Engineer: The target is a DUF4440 domain-containing protein: MKQLSEIRSNWHNSFLRGDVEILKDIEMPSFKAVNELGIECRDARYSTINKRVSDGRWFKSSVYASDVSLDILELGDTCIITGLGEIRSKDSTIRRIFFSEIWIKINEGWKINQIHTSNANI

The starting minibinder is: SLEALEEIYQKSEQPQLDAFGYWLDYLEEHGLDDYDDEENAEEAEKIFNEIMSVLLEIKRENQ

This is the structural model for those sequences.
């Protein structure tokens, strides 16, 4: 679990920094981001992130992710992580998110295959 | 603008990620992207929720 926690933190940071190469290392080729608007595939998301980072129009460096609550279900080589998270800068919150994540342990280590999110304050 | 949000709904393969982009652009354009100011952060969260509400309404109207 400690290794998964470190990989997951790296995944959060890589998304907020827009580091597609690290995201590609952590997200399965079949990774899906599911939300109220639909289902988003990994590679289409990378193209958008790369363009925004190149233009200087992605998240500011002060922005970080923080878990408010976390429940972890271990099922052999699968780990389901469910909770409430926040996107923050210093002491302020700019998003609140309910999430469910599916992590899979393969030969190369832990990879994420799916996240389901919804806005917590809608 | 409603036109930009309609275009995201109609054309985007990753509409929430594009909604993030629209949101970040809007915040910068309106001077709300200094999140260490708590009033800006509260407004930023409200604006994202409003963007999502509009996109969801567009989705409902096209179903």
């Amino acid at each position: 679990m400690k290794q998964l926690s470190e990989i997951r933190s790296n995944w959060h940071n890589s998304f907020l920094r827009g580091d597609v190469e690290i995201l590609k290392d952590i997200e399965m080729p079949s990774f899906k981001a599911v939300n109220e608007l639909g289902i988003e595939c990994r590679d289409a998301r990378y193209s958008t992130i790369n363009k925004r980072v190149s233009d200087g129009r992605w998240f500011k460096s002060s922005v970080y992710a923080s878990d408010v609550s976390l429940d972890i279900l271990e099922l052999g080589d699968t780990c389901i992580i469910t909770g409430l998270g926040e996107i923050r800068s210093k002491d302020s919150t700019i998003r609140r998110i309910f999430f469910s994540e599916i992590w899979i342990k393969i030969n190369e280590g832990w990879k994420i295959n799916q996240i389901h999110t919804s806005n917590a304050n809608i | 603008s409603l036109e930009a949000l309609e275009e995201i709904y109609q054309k985007s393969e990753q509409p929430q990620l594009d909604a993030f982009g629209y949101w970040l652009d809007y915040l910068e354009e309106h001077g709300l992207d200094d999140y260490d100011d708590e009033e800006n952060a509260e407004e930023a969260e409200k604006i994202f929720n409003e963007i999502m509400s509009v996109l969801l309404e567009i989705k409902r109207e096209n179903q």

Analyst: Every structure and effect described here comes from computational prediction, not measurement.

Engineer: Is it bad news to swap the binder's D to N at position 33, A to V at 44 and L to F at 55?

Analyst: Yes, predicted binding falls, so the start remains the parent sequence. In the binder's loop, N33 keeps a backbone hydrogen bond to target K60 but loses the salt bridge. In helix 3, the larger V44 and F55 still meet target I94 and L37, respectively. Lost charge or added bulk could be responsible.

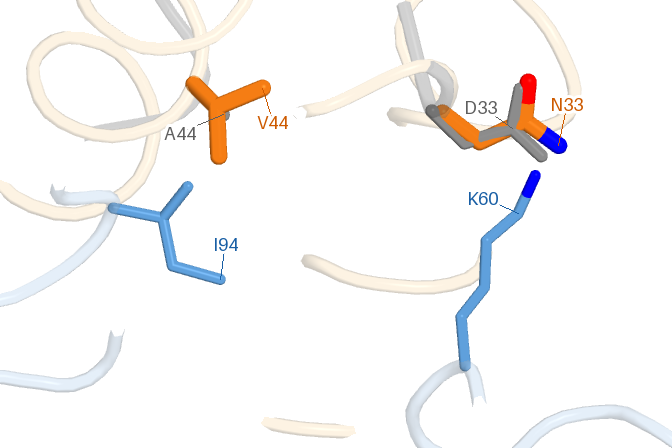
D to N at 33 and A to V at 44, with old side chains gray, new ones orange, and target K60 and I94 blue. Only one of the repeated predictions is pictured each time, with dashes for its possible hydrogen bonds; the text counts only contacts that most of the models share.

Engineer: Does swapping E to N at position 13, L to N at 17 and L to W at 24 hurt binding?

Analyst: Yes, it is predicted to hurt badly. In the parent's helix 2, L17 nestles against target F15, R45, T48 and I49, and L24 against W58 and F59, while loop residue E13 is peripheral. The mutant cannot be placed reliably, so lost hydrophobic packing is only a plausible cause.

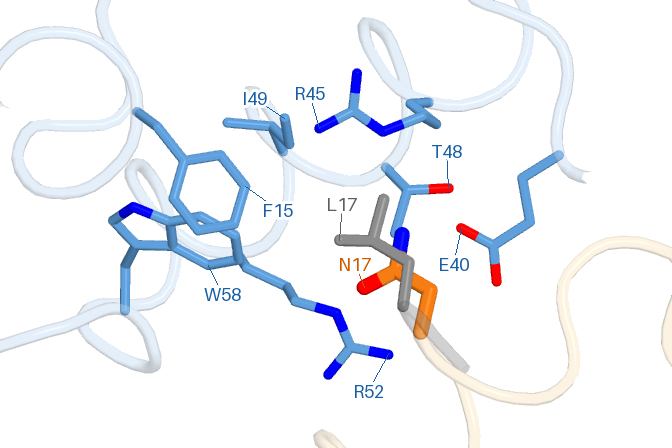
L to N at 17, with target F15, R45, T48 and I49.

Engineer: Should I prioritize Q to I at position 16 with A to E at 44?

Analyst: No, expected binding drops sharply. Binder I16 keeps the contacts with target N35 and E40 and adds V34, but binder E44 nearly loses target I94. A carboxylate probably suits that hydrophobic neighbour poorly, though either swap could contribute.

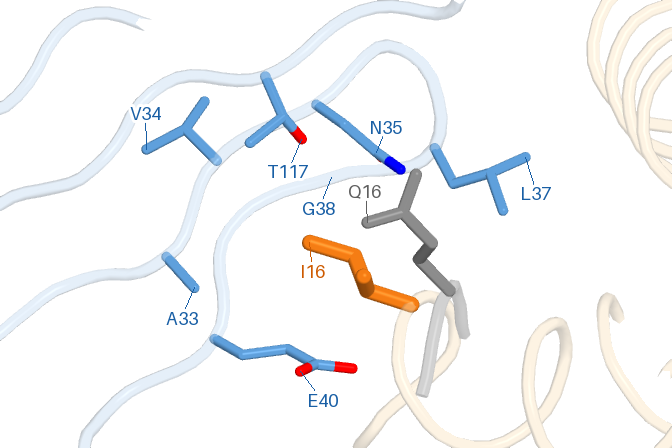
Q to I at 16, with target V34, N35 and E40.

Engineer: Is Q to R at position 14, with D to S at 18 and D to E at 33, bad news?

Analyst: Neither good nor bad in the prediction, so the parent sequence stays. Binder R14 keeps the hydrogen bond to target T48 while trading target E40 for A44. Binder D18 had little contact to lose. E33 still rests on target K60, without the salt bridge or backbone hydrogen bond. Gains and losses may cancel.

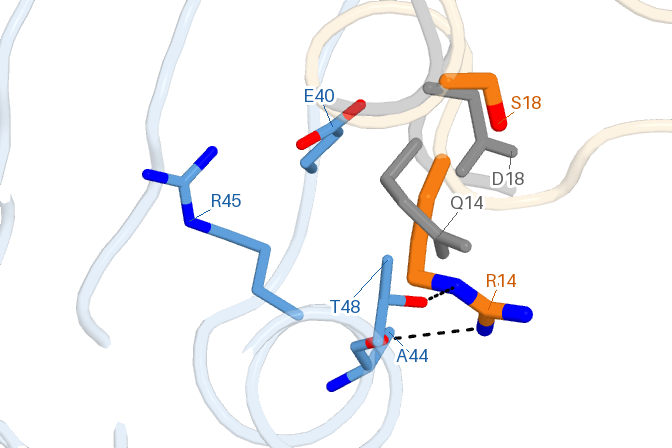
Q to R at 14 and D to S at 18, with target E40, A44 and T48.

Engineer: Does A to R at position 41 hurt?

Analyst: Yes, modelled binding is much weaker. A41, in binder helix 3, only grazes target S92, T93 and I94. Arginine adds packing and a hydrogen bond to S92, so the contacts don't explain the loss. The site may simply lack room for a long, charged side chain.

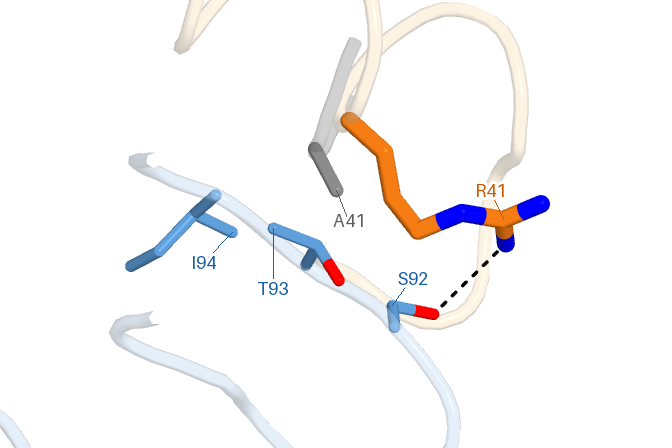
A to R at 41, with target S92, T93 and I94.

Engineer: Should I prioritize Q to N at position 14, Q to E at 16 and N to D at 49?

Analyst: Yes, predicted binding rises, and this mutant becomes the parent sequence. Binder N14 keeps its hydrogen bond to target T48 and adds contact with R45. Binder E16 gains a salt bridge to target R95 and a hydrogen bond to N35, despite the nearby acids E36 and E40. In helix 3, D49 turns a marginal contact into hydrogen bonds with target N119 and N121. Better polar pairing seems likely, but no single swap can take the credit.

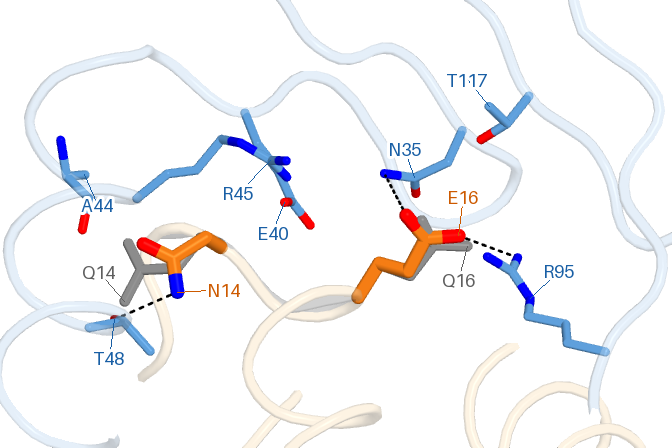
Q to E at 16 and Q to N at 14, with target N35, E40, R45, T48 and R95.

Engineer: Is E to G at position 28 with A to L at 41 bad news?

Analyst: Yes, very bad for computed binding. Glycine removes a salt bridge to target R57 and may loosen binder helix 2. Binder L41 presses against target S92 and I94, while binder Y35 loses its backbone hydrogen bond to S92. Crowding at 41 is again possible.

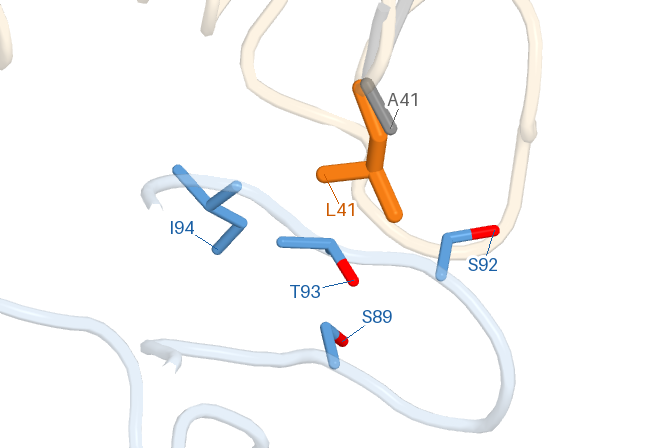
A to L at 41, with target S89, S92, T93 and I94.

Engineer: Does G to A at position 21 hurt?

Analyst: No, predicted binding is essentially unchanged, and the parent keeps glycine. This helix 2 position exchanges a backbone hydrogen bond to target R52 for packing against it, apparently an even trade.

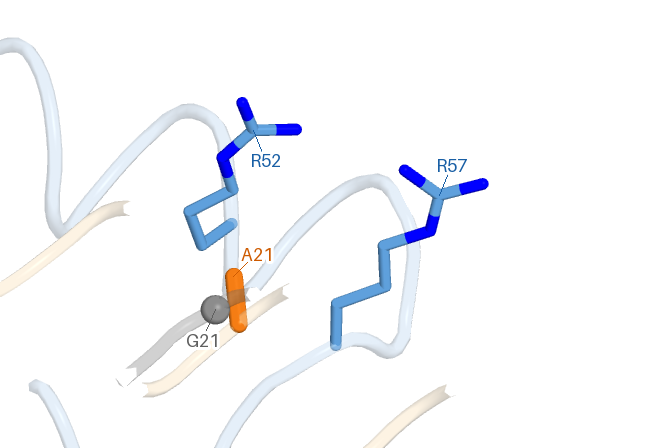
G to A at 21, with target R52 and R57.

Engineer: Should I prioritize E to S at position 13, L to I at 24 and A to K at 44?

Analyst: No, modelled binding falls steeply. Binder S13 hardly reaches target A44, which E13 lay against, while I24 still meets target W58 and F59. Binder K44 loses target I94. Charge at 44 again looks unwelcome, though it isn't isolated.

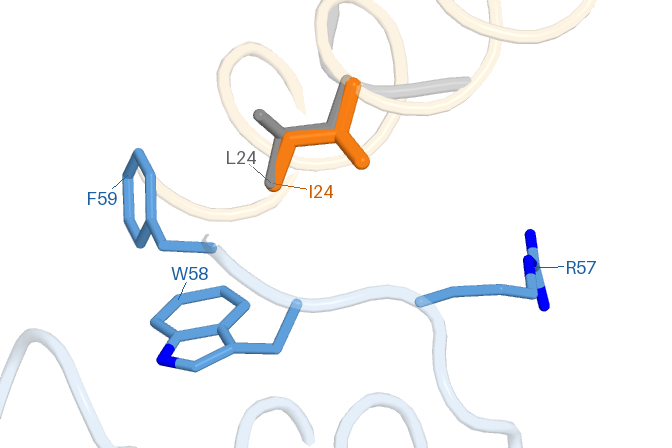
L to I at 24, with target R57, W58 and F59.

Engineer: Is L to E at position 17 with Y to D at 35 bad news?

Analyst: Yes, binding is expected to weaken. Binder E17 gains a salt bridge to target R45, but loses F15 and W58 and sits near the like-charged E40. In the binder loop, D35 hydrogen-bonds to target S62 and S89 but gives up tyrosine's packing with V63 and I94. The new polar contacts apparently don't repay the hydrophobic losses.

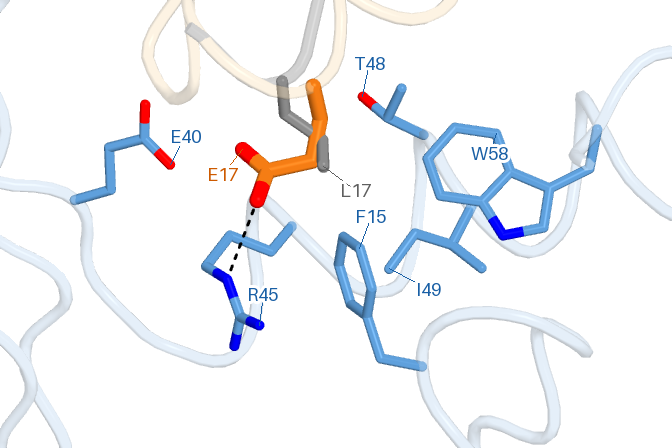
L to E at 17, with target F15, E40, R45 and W58.

Engineer: Does swapping E to D at position 13, W to F at 23 and A to G at 41 hurt?

Analyst: Yes, the predicted loss is large. Binder D13 mostly withdraws from target A44, F23 in helix 2 keeps target I94, and G41 no longer brushes it. Each side chain shrinks, so a looser fit is possible, as is glycine destabilizing helix 3.

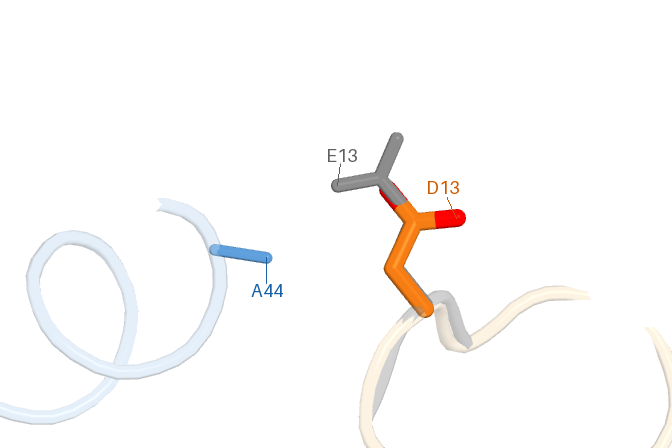
E to D at 13, with target A44.

Engineer: Should I prioritize P to K at position 15?

Analyst: Yes, computed binding improves, making this the parent sequence. At the start of binder helix 2, lysine retains contact with target L37 and replaces packing against E40 with a backbone hydrogen bond. Binder L17 also regains its backbone bond to E40. Proline lacks an amide hydrogen, so removing it may help, as may placing a positive charge near that acid.

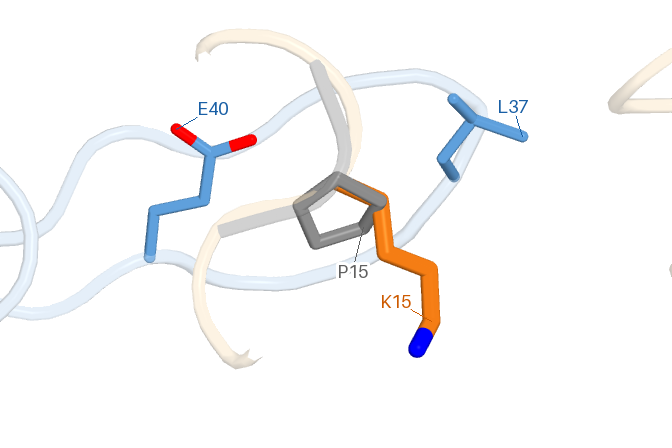
P to K at 15, with target L37 and E40.

Engineer: Is K to Y at position 15, with F to H at 20 and Y to M at 35, bad news?

Analyst: Yes, predicted binding is far weaker. Binder Y15 preserves lysine's contacts. H20, in helix 2, hydrogen-bonds to target R95 but loses target F15. Binder M35 holds target I94 but not V63 or S89. Reduced packing may account for the drop.

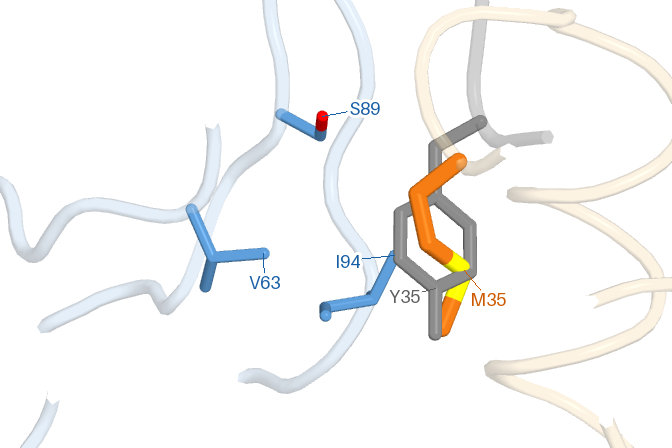
Y to M at 35, with target V63, S89 and I94.

Engineer: Does F to E at position 20 with G to A at 21 hurt?

Analyst: No, it is predicted to help, and both swaps enter the parent sequence. Binder F20 lay against target F15 and R95, whereas E20 meets target F59 and forms a salt bridge with R95. Binder A21 adds packing against target R52 while keeping the backbone bond. Alanine alone was neutral in an earlier parent, which suggests that the new charge pair matters, perhaps with alanine's help.

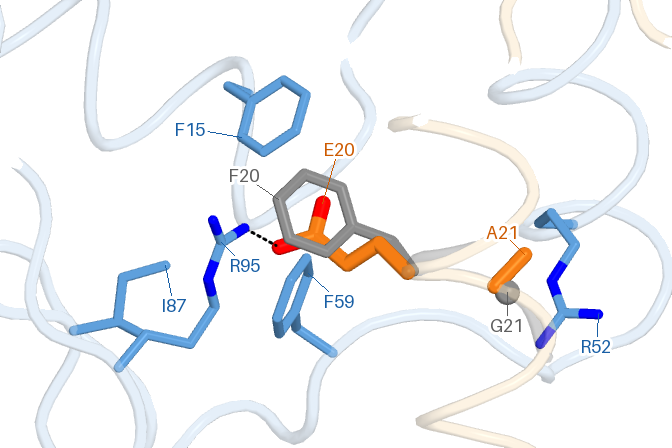
F to E at 20 and G to A at 21, with target F15, R52, F59 and R95.

Engineer: Should I prioritize K to F at position 15 with A to L at 44?

Analyst: No, expected binding falls a long way. Binder F15 keeps target L37 and E40, and binder L44 keeps target I94, so these contacts offer little explanation. Losing lysine's charge or overfilling position 44 could matter.

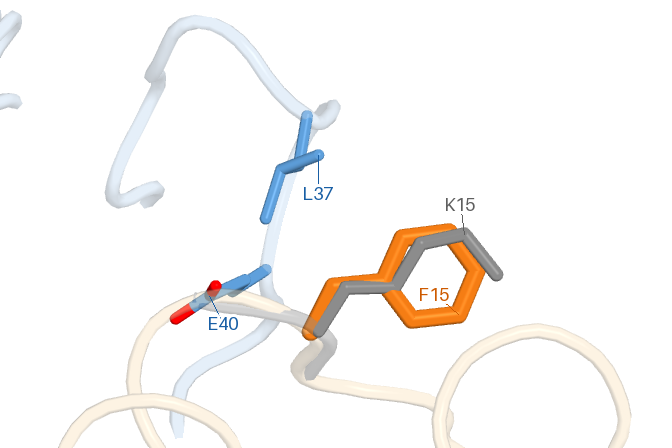
K to F at 15, with target L37 and E40.

Engineer: Is W to F at position 23, with D to K at 36 and F to Y at 48, bad news?

Analyst: Yes, modelled binding suffers greatly. Binder F23 retains target I94 and R95, and Y48 in helix 3 adds a hydrogen bond to R95. In the binder loop, K36 loses aspartate's contact with target K90. Repulsion between the lysines is one candidate, and the smaller ring at 23 is another.

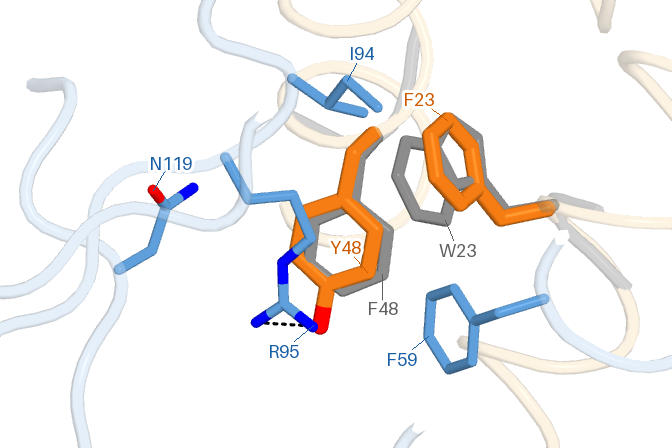
W to F at 23 and F to Y at 48, with target F59, I94, R95 and N119.

Engineer: Does E to R at position 20 with L to W at 24 hurt?

Analyst: Yes, severely, according to the prediction. Target R95 loses its salt bridges to binder positions 20 and 16, though it gains one to D49. Binder W24 still lies against target W58 and F59. Charge reversal beside R95 is a likely cost, but tryptophan's bulk may add to it.

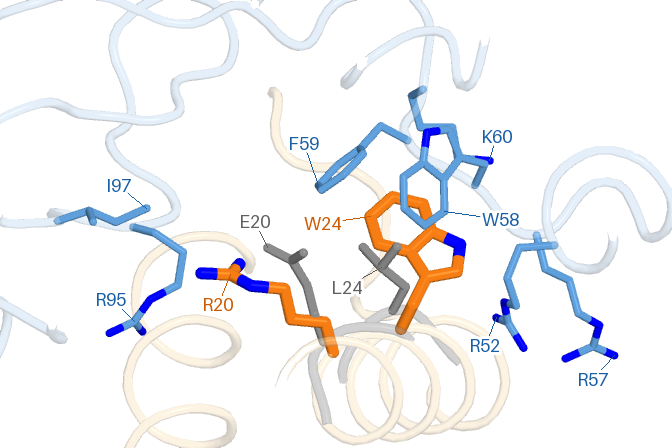
L to W at 24 and E to R at 20, with target W58, F59 and R95.

Engineer: Should I prioritize K to S at position 15?

Analyst: No, predicted binding falls, so lysine stays. Serine keeps both the contact with target L37 and the backbone bond to E40. Those contacts don't explain the difference, which may reflect lysine's charge, length or greater helix preference.

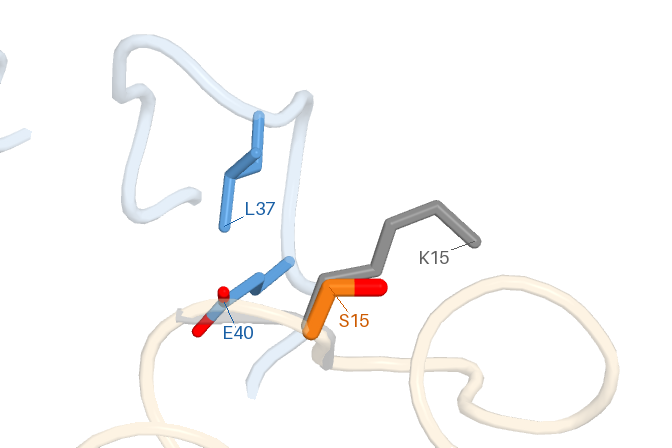
K to S at 15, with target L37 and E40.

Engineer: Which design comes out best overall?

Analyst: It carries Q to N at position 14, P to K at 15, Q to E at 16, F to E at 20, G to A at 21 and N to D at 49. Its interface is confidently modelled, and its predicted binding is far better than the start's.

Its sequence is: SLEALEEIYQKSENKELDAEAYWLDYLEEHGLDDYDDEENAEEAEKIFDEIMSVLLEIKRENQ

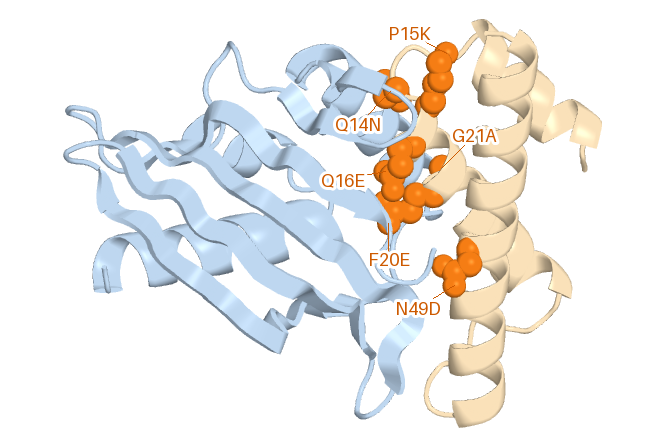
The whole final complex, with the target pale blue, the binder pale orange and side chains that differ from the start as orange spheres.

Engineer: What does this target want from a binder?

Analyst: The predictions favor acids facing its basic residues: binder E16 and E20 at target R95, D25 at R52 and R57, and D33 at K60. They also favor short polar side chains for hydrogen bonding, with binder N14 reaching target T48 and D49 reaching N119 and N121. Beside target L37 and E40, lysine at 15 does better than proline or serine.

Hydrophobic packing carries much of the rest. Binder L17 sits on target F15, L24 on W58 and F59, W23 on I94 and R95, Y35 on V63 and I94, and F48 on R95. Binder M52, L55 and L56 cover target L37.

The predictions favor keeping alanine at binder positions 41 and 44. They argue against polar replacements at 17, tryptophan at 24, a smaller ring at 23, losing the ring at 35, and positive charge at 20 or 36. Most of those warnings come from combined swaps, so they are less certain than the predicted penalties for arginine at 41 and serine at 15.